# Editing a nanobody against an ArsR family regulator

The target is a bacterial transcriptional regulator of the ArsR family: METQDAVPALAALAQSTRLNAFRALVQAGPDGMAQGELARCLDVQPATLSFHLQQLEQAGLVHGRRQSRHIYYAADYEGMRRLLAFLTEDCCGGRPEICGDLANHAAECAADDGDGSS

The starting nanobody, numbered sequentially along its chain: QVQLQQSGGGLVQAGGSLRLSCAASGRDFKLLDVGWFRQAPGKEREFVGGIARIIDFTTYADSVRGRFTISRDDAKATVYLQMNSLKPEDTAVYYCATEALDLFDYLGDDFDIWGQGTQVTVSS

A model of the two together, with the target as the first chain:
């Protein structure tokens, strides 16, 4: 992921409804939520949510799928991971005291696969 | 305060084209999300298309994708909706809307500033 990819993703998240929608979809898991259900949970008009979800989708942060007569949205976890990796990638390159705090938070969020296994 | 002034609607035959304008006063339009919505009689308001702040991401409802194009002119603080290949199903009142970029604790609906509405009628 390059700077030119990260700026649109950050701009898409820089709005309260888009941020809340993204967080709700992250919490809902890979199956996501129906768009109508998400609108009710966020107390947002469906048409307004449609705009925001499409902005997030164009930024690679969520994806929609049609299932029956409903549209479901789910977080793009790979997109999320690539953005987080980009934001933290250079923090340890010569300044361990700075990267230590950021790297520790990223490791905690990413789970303890390496620690627990070894 | 941001105010939106719409223009450009009217009656057109199927297959024709119209260009709607949404002009803002008092704000840098580049800093605003702008959405286009429409409401046909007896139906709920639906999203048509929008343009995101700063980066000019444009998005469109499936029903209009490839026929409608949104553009922004920052010097004129204006967003345009170019509607091509119009169908009778496109008949509706069209609204542009934006959010207040206020410094207040803003907790209401995102789109709280709406244009007055422009009737578009597509005849056979």
């Amino acid at each position: 992921m390059e700077t030119q990819d990260a700026v649109p993703a950050l701009a898409a998240l820089a709005q309260s409804t888009r941020l809340n929608a993204f967080r709700a979809l992250v919490q809902a898991g890979p199956d996501g939520m129906a768009q109508g259900e998400l609108a009710r949970c966020l107390d947002v008009q469906p048409a307004t949510l449609s705009f925001h979800l499409q902005q997030l989708e164009q930024a690679g942060l969520v994806h929609g799928r049609r299932q029956s007569r409903h549209i479901y949205y789910a977080a793009d976890y790979e997109g999320m991971r690539r953005l987080l990796a980009f934001l933290t990638e250079d923090c340890c390159g010569g300044r361990p005291e700075i990267c230590g705090d950021l790297a520790n938070h990223a490791a905690e969020c990413a789970a303890d696969d390496g620690d627990g296994s070894s | 305060q941001v105010q939106l002034q719409q223009s450009g609607g009217g009656l057109v035959q199927a297959g024709g084209s119209l260009r709607l304008s949404c002009a803002a006063s008092g704000r840098d339009f580049k800093l605003l999300d702008v959405g286009w919505f429409r409401q046909a009689p007896g139906k709920e308001r639906e999203f048509v298309g929008g343009i995101a702040r700063i980066i000019d991401f444009t998005t469109y409802a499936d029903s209009v994708r490839g026929r409608f194009t949104i553009s922004r002119d920052d010097a004129k603080a204006t967003v345009y909706l170019q509607m091509n290949s119009l169908k009778p199903e496109d008949t509706a009142v069209y609204y542009c809307a934006t959010e207040a970029l206020d410094l207040f604790d803003y907790l209401g609906d995102d789109f709280d500033i709406w244009g007055q509405g422009t009737q578009v009628t597509v005849s056979s």

Nothing here is measured; every structure and outcome is a computed prediction.

Step 1. Together, D33K, I51V, T59S and D110N are expected to reduce affinity sharply. In the starting binder, Asp33 in CDR1 forms a salt bridge with target Arg18, and Asp110 in CDR3 hydrogen-bonds to target Gln15, Thr17 and His52. In CDR2, Thr59 hydrogen-bonds to target Gln55, while Ile51 only grazes the target. Lysine probably repels Arg18, but the variant cannot be placed reliably and no single edit can be blamed.

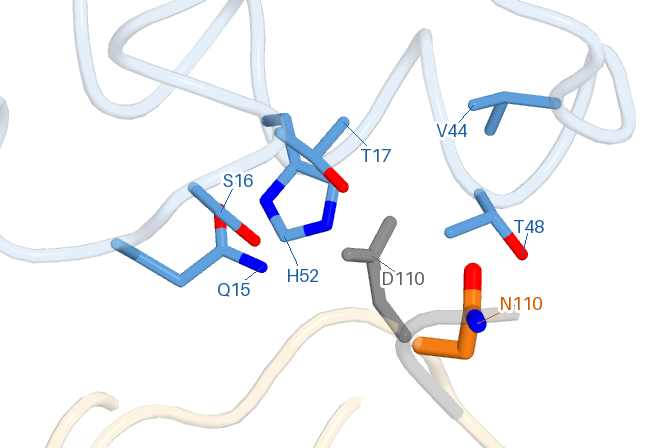
D110N near target Gln15, Thr17 and His52, with the old side chain gray, the new one orange and target residues blue. Throughout, dashed lines are the polar contacts of just the one model drawn; the text follows the consensus of the predictions, so the two can differ.

Step 2. With Y106D and L107R, the modelled interaction gets stronger, and this design becomes the running best. Neither CDR3 position holds a lasting contact with the target before or after, and elsewhere binder Thr59 stops resting against target Gln55. The contacts do not explain the gain.

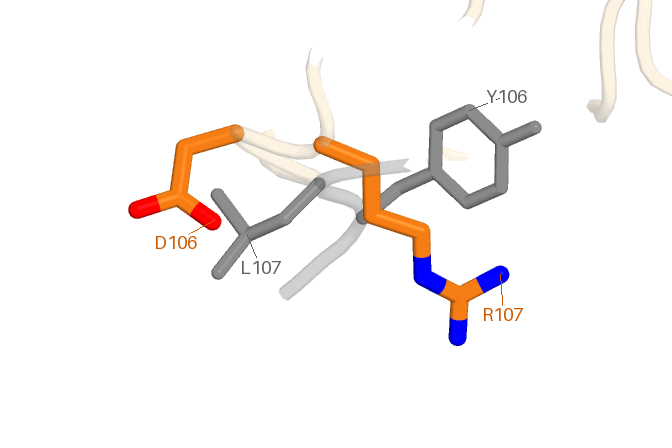
Y106D and L107R, with the old binder laid onto the new pose and no target residue close enough to draw.

Step 3. D33E alone makes the modelled interaction much weaker, leaving no dependable binding geometry. The binder's aspartate pairs with target Arg18 and lies against target Phe51. Glutamate keeps the charge but adds a methylene group, so the extra length may fit poorly in the interface as it is currently arranged.

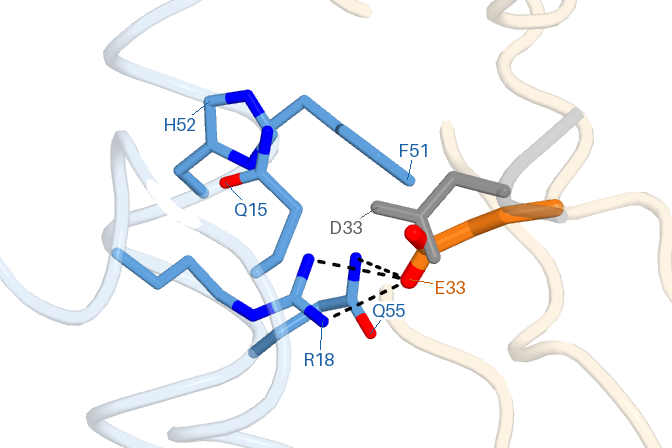
D33E beside target Arg18, Phe51 and Gln55.

Step 4. T58E, G108P, D110P and F111L are expected to reduce affinity greatly. Binder Thr58 bonds through its backbone to target Gln58, while Gly108 in CDR3 skims target Asp43 and Val44. Proline cannot reproduce the side-chain hydrogen bonds of binder Asp110, and the new prolines may distort the loop. Leucine also removes the ring that binder Phe111 sets against target Thr48 and Phe51. With no trustworthy model of the complex, these remain possible causes.

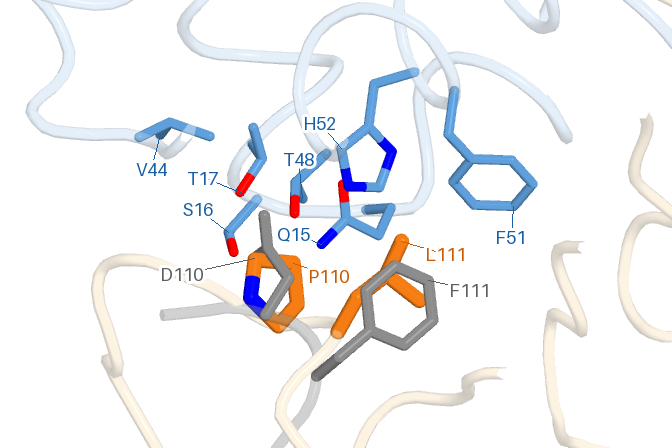
D110P and F111L near target Gln15, Thr17, Thr48, Phe51 and His52.

Step 5. After D33Y, G50L, R53L and D110T, the modelled interaction is far weaker and the binder's placement is uncertain. The edits remove the acids facing target Arg18 and His52. They also replace Arg53 in CDR2, which hydrogen-bonds to the backbone of target Ala14, and add bulk at binder Gly50, close to target Phe51 and Gln55. Lost polar contacts and crowding could both contribute.

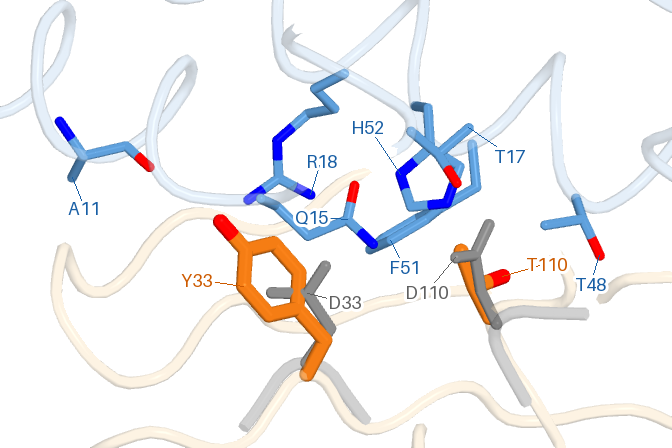
D33Y and D110T, laid onto the earlier design's pose, near target Gln15, Arg18, Phe51 and His52.

Step 6. The CDR2 pair A52S and R53P is expected to reduce affinity steeply, and no convincing complex emerges. Binder Ala52 rests against target Gln55, while binder Arg53 reaches target Ala14 and Gln15. Serine adds polarity, and proline removes the long hydrogen-bonding side chain while constraining the backbone. Either might unsettle the loop.

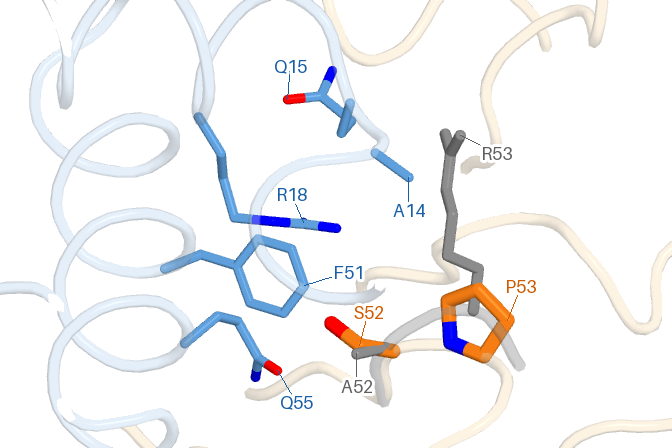
A52S and R53P near target Ala14, Gln15, Arg18 and Gln55.

Step 7. Combining R53D with F111N leaves a much weaker modelled interaction, with no clear binding mode. Binder Arg53 sits near target Arg18, another positive charge, so an acid looks reasonable on paper. Any benefit seems outweighed by losing arginine's reach to target Ala14, the binder's aromatic contact with target Phe51, or both.

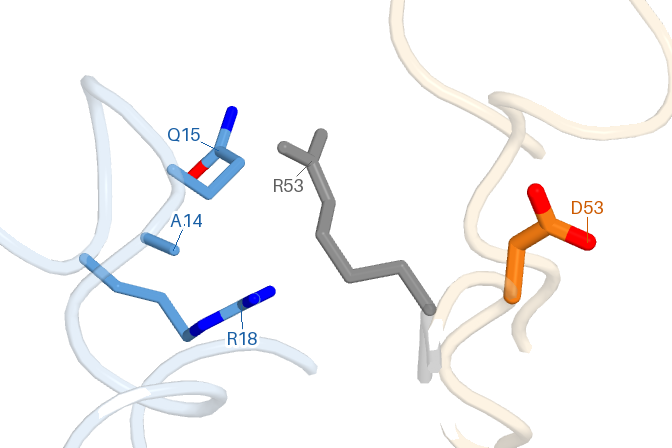
R53D beside target Ala14, Gln15 and Arg18.

Step 8. D33Q and D110Y are expected to reduce affinity by a wide margin. Neutral glutamine cannot keep the salt bridge to target Arg18, and tyrosine puts a large ring where a compact acid meets target Gln15, Thr17 and His52. Both changes plausibly hurt, though the new complex is too uncertain to inspect.

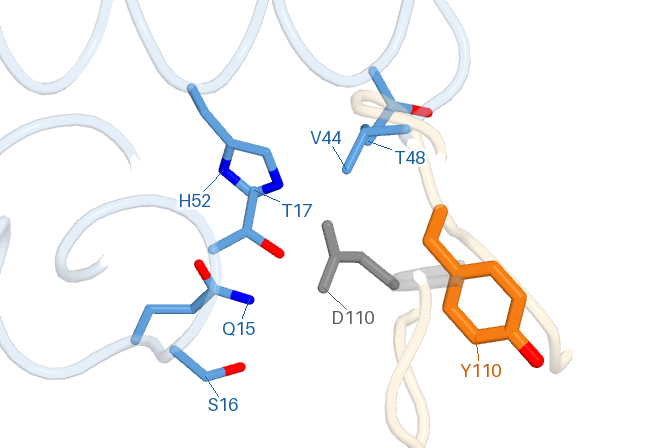
D110Y, laid onto the earlier design's pose, near target Gln15, Thr17 and His52.

Step 9. With I51L and F111Y, the modelled interaction gets weaker. Binder Leu51 stays as peripheral as the isoleucine, while Tyr111 keeps the contacts with target Thr48 and Phe51 and adds His52. The binder shifts, bringing its framework Phe37 against target Ala47 and Thr48. However, its Asp33 leaves target Phe51 and its Arg53 loses target Ala14 and Gln15. This mixed exchange offers no clear cause.

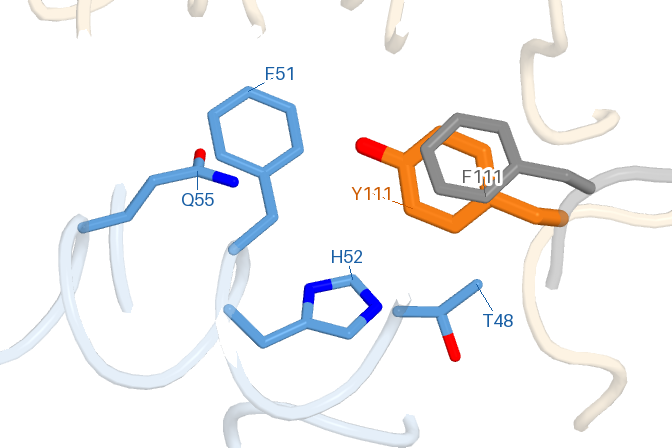
F111Y among target Thr48, Phe51, His52 and Gln55.

Step 10. R53K, I55L, T59Y and D110P weaken the modelled interaction severely, and no reliable arrangement is found. The first two are conservative swaps, near target Ala14 and Pro8 respectively. Tyrosine is much larger than binder Thr59, which now hydrogen-bonds to target Gln55 and Gln58, and proline again removes the binder's Asp110 carboxylate. That loss is a likely contributor, but is not isolated here.

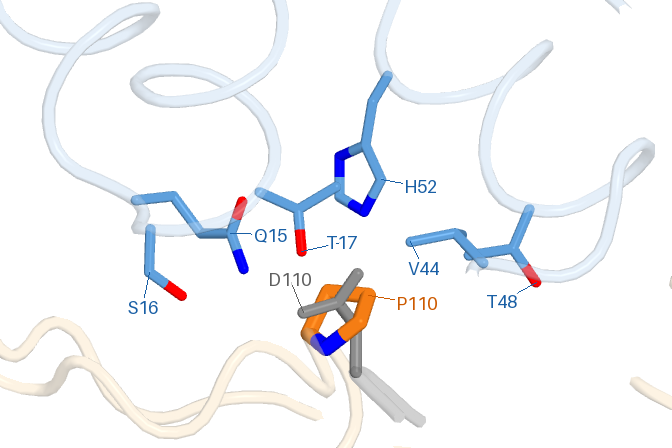
D110P near target Gln15, Thr17 and His52.

Step 11. I55V, F57T, T59L and D109G are expected to enhance affinity, and all four join the running best. Binder Leu59 trades threonine's hydrogen bonds for broader packing across target Phe51, Gln54, Gln55 and Gln58. The smaller Val55 and Thr57 in CDR2 retain only target Pro8 and Gln58 respectively, and binder position 109 has no persistent contact either way. The binder shifts, so that its Phe37 meets target Ala47 and Thr48 and its Phe47 meets target Ser50. Meanwhile its Arg53 releases target Ala14 and Gln15, and its Asp33 leaves target Phe51. Better packing along the target helix may explain the gain, but the credit belongs to the group.

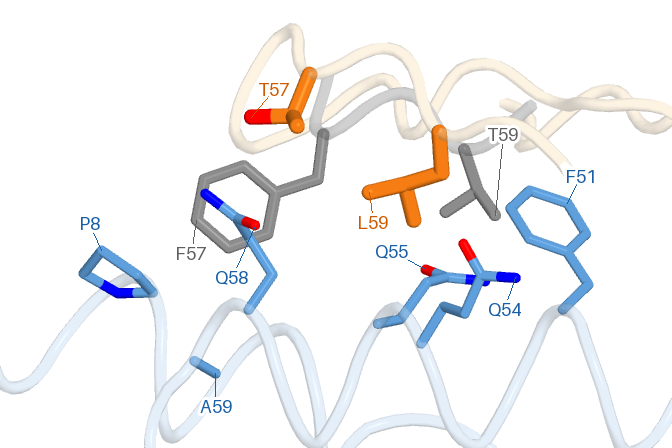
T59L and F57T near target Pro8, Phe51, Gln54, Gln55 and Gln58.

Step 12. On its own, F111Q makes the modelled interaction far weaker. Binder Phe111 now nestles against target Thr48, Phe51 and His52. A flexible, polar glutamine probably cannot replace that broad nonpolar surface, and the variant has no well-defined position on the target.

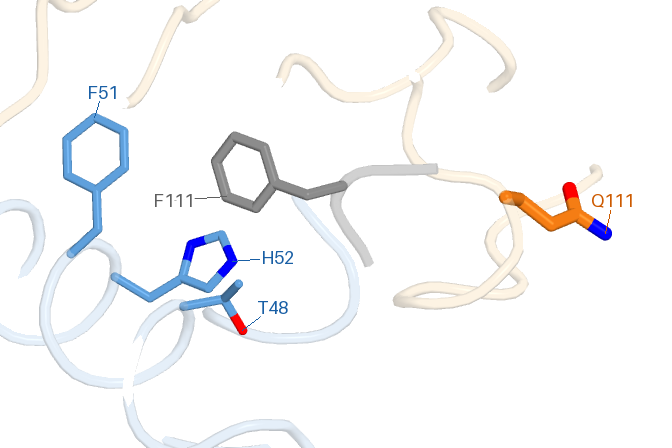
F111Q, laid onto the earlier design's pose, near target Thr48, Phe51 and His52.

Step 13. D33G, G35Q, G50W and F111I are expected to reduce affinity heavily, with no credible complex to examine. The binder loses its salt bridge to target Arg18 and its ring at position 111. Its Gly35 and Gly50 both lie just within reach of target Phe51, so large replacements could also collide with that residue.

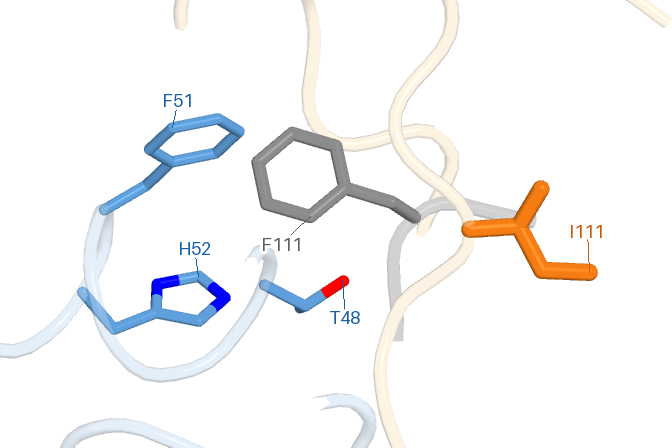
F111I beside target Thr48, Phe51 and His52.

Step 14. The single edit D110N produces a much weaker modelled interaction and an unresolved binding mode. In the running best, Asp110 touches target Thr17 and hydrogen-bonds to target Thr48 and His52. Asparagine is almost the same size, but is neutral and swaps an acceptor oxygen for a donor group. This suggests that the carboxylate itself matters.

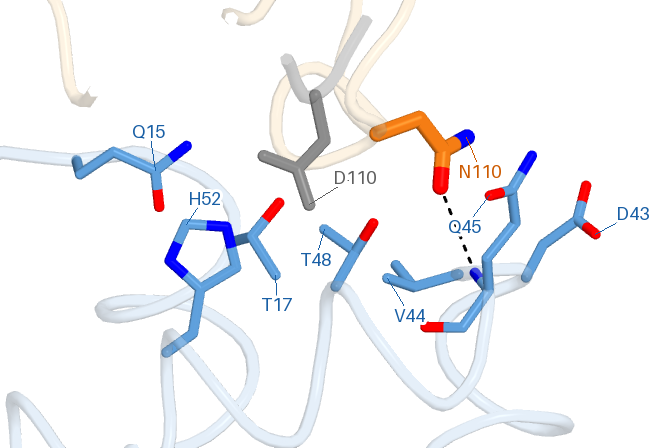
D110N near target Thr17, Thr48 and His52.

Step 15. D33E, applied to the current running best, is expected to enhance affinity and is kept. Binder Glu33 preserves the salt bridge with target Arg18, restores contact with target Phe51 and adds a hydrogen bond to target Gln55, although binder Ile54 loses target Ala11. The same edit is strongly disfavored in step 3. The designs differ only by the edits of step 11, whose accompanying shift may give the longer side chain a better fit.

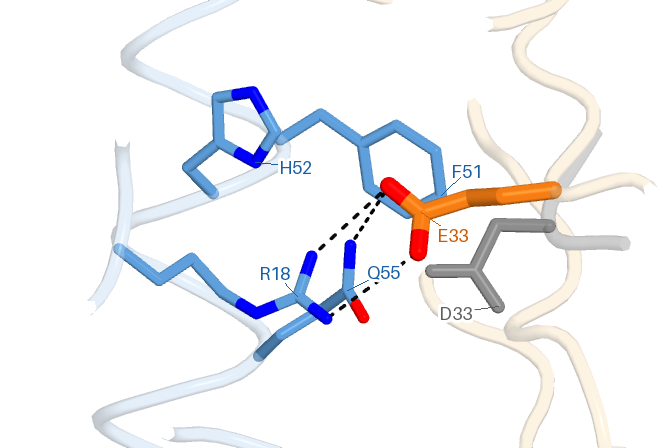
D33E among target Arg18, Phe51, His52 and Gln55.

Step 16. With G35I, the modelled interaction gets much weaker. The new CDR1 isoleucine presses against target Phe51, which glycine only brushes. Binder Asp110 gains packing against target His52, while binder Phe37 loses target Thr48. The contacts alone do not explain so large a drop, though the branched side chain may crowd Phe51 or the binder's own residues.

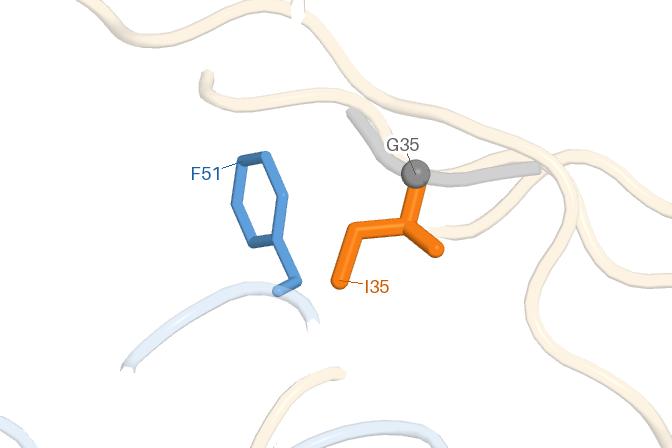
G35I beside target Phe51.

The best design overall comes from step 15 and carries D33E, I55V, F57T, T59L, Y106D, L107R and D109G. Its modelled interaction is much stronger than the starting nanobody's, and its interface is predicted with moderate confidence.

Final sequence: QVQLQQSGGGLVQAGGSLRLSCAASGRDFKLLEVGWFRQAPGKEREFVGGIARIVDTTLYADSVRGRFTISRDDAKATVYLQMNSLKPEDTAVYYCATEALDLFDDRGGDFDIWGQGTQVTVSS

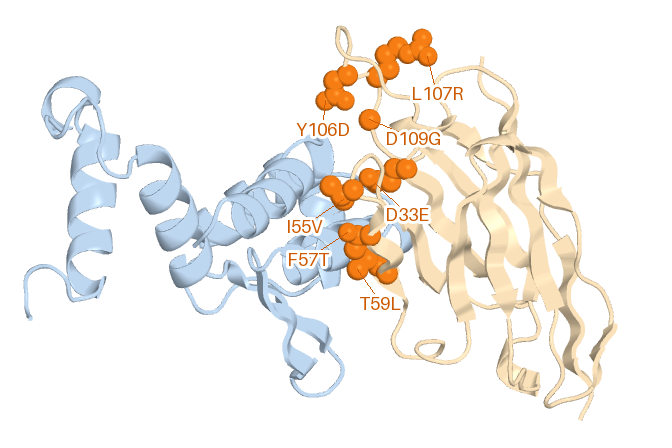
The final complex, with the target pale blue, the binder pale orange and side chains that differ from the start as orange spheres.

The predictions favor a binder that surrounds target Phe51 with nonpolar side chains and flanks them with acids. Single edits give the clearest support to binder Phe111, against target Thr48, Phe51 and His52, and to binder Asp110, bonded to His52. An acid at binder position 33 pairs with target Arg18, and its preferred length depends on the surrounding design: glutamate suits the final one. The binder's Leu59 and framework Phe37 and Phe47 cover the helix bearing Phe51, though none is tested alone. Polar contacts complete the interface, from binder Glu99 and the Gly109 backbone to target Gln15, the Tyr60 backbone to target Gln54, and Asp62 to target Arg66.

On the binder, the predictions argue against neutralizing Asp110, replacing Phe111 with a polar side chain, or adding bulk at Gly35. Removing the acid at 33, enlarging Gly50, replacing Arg53 and putting prolines in the contacting loops also look unfavorable, but that evidence comes only from combined edits.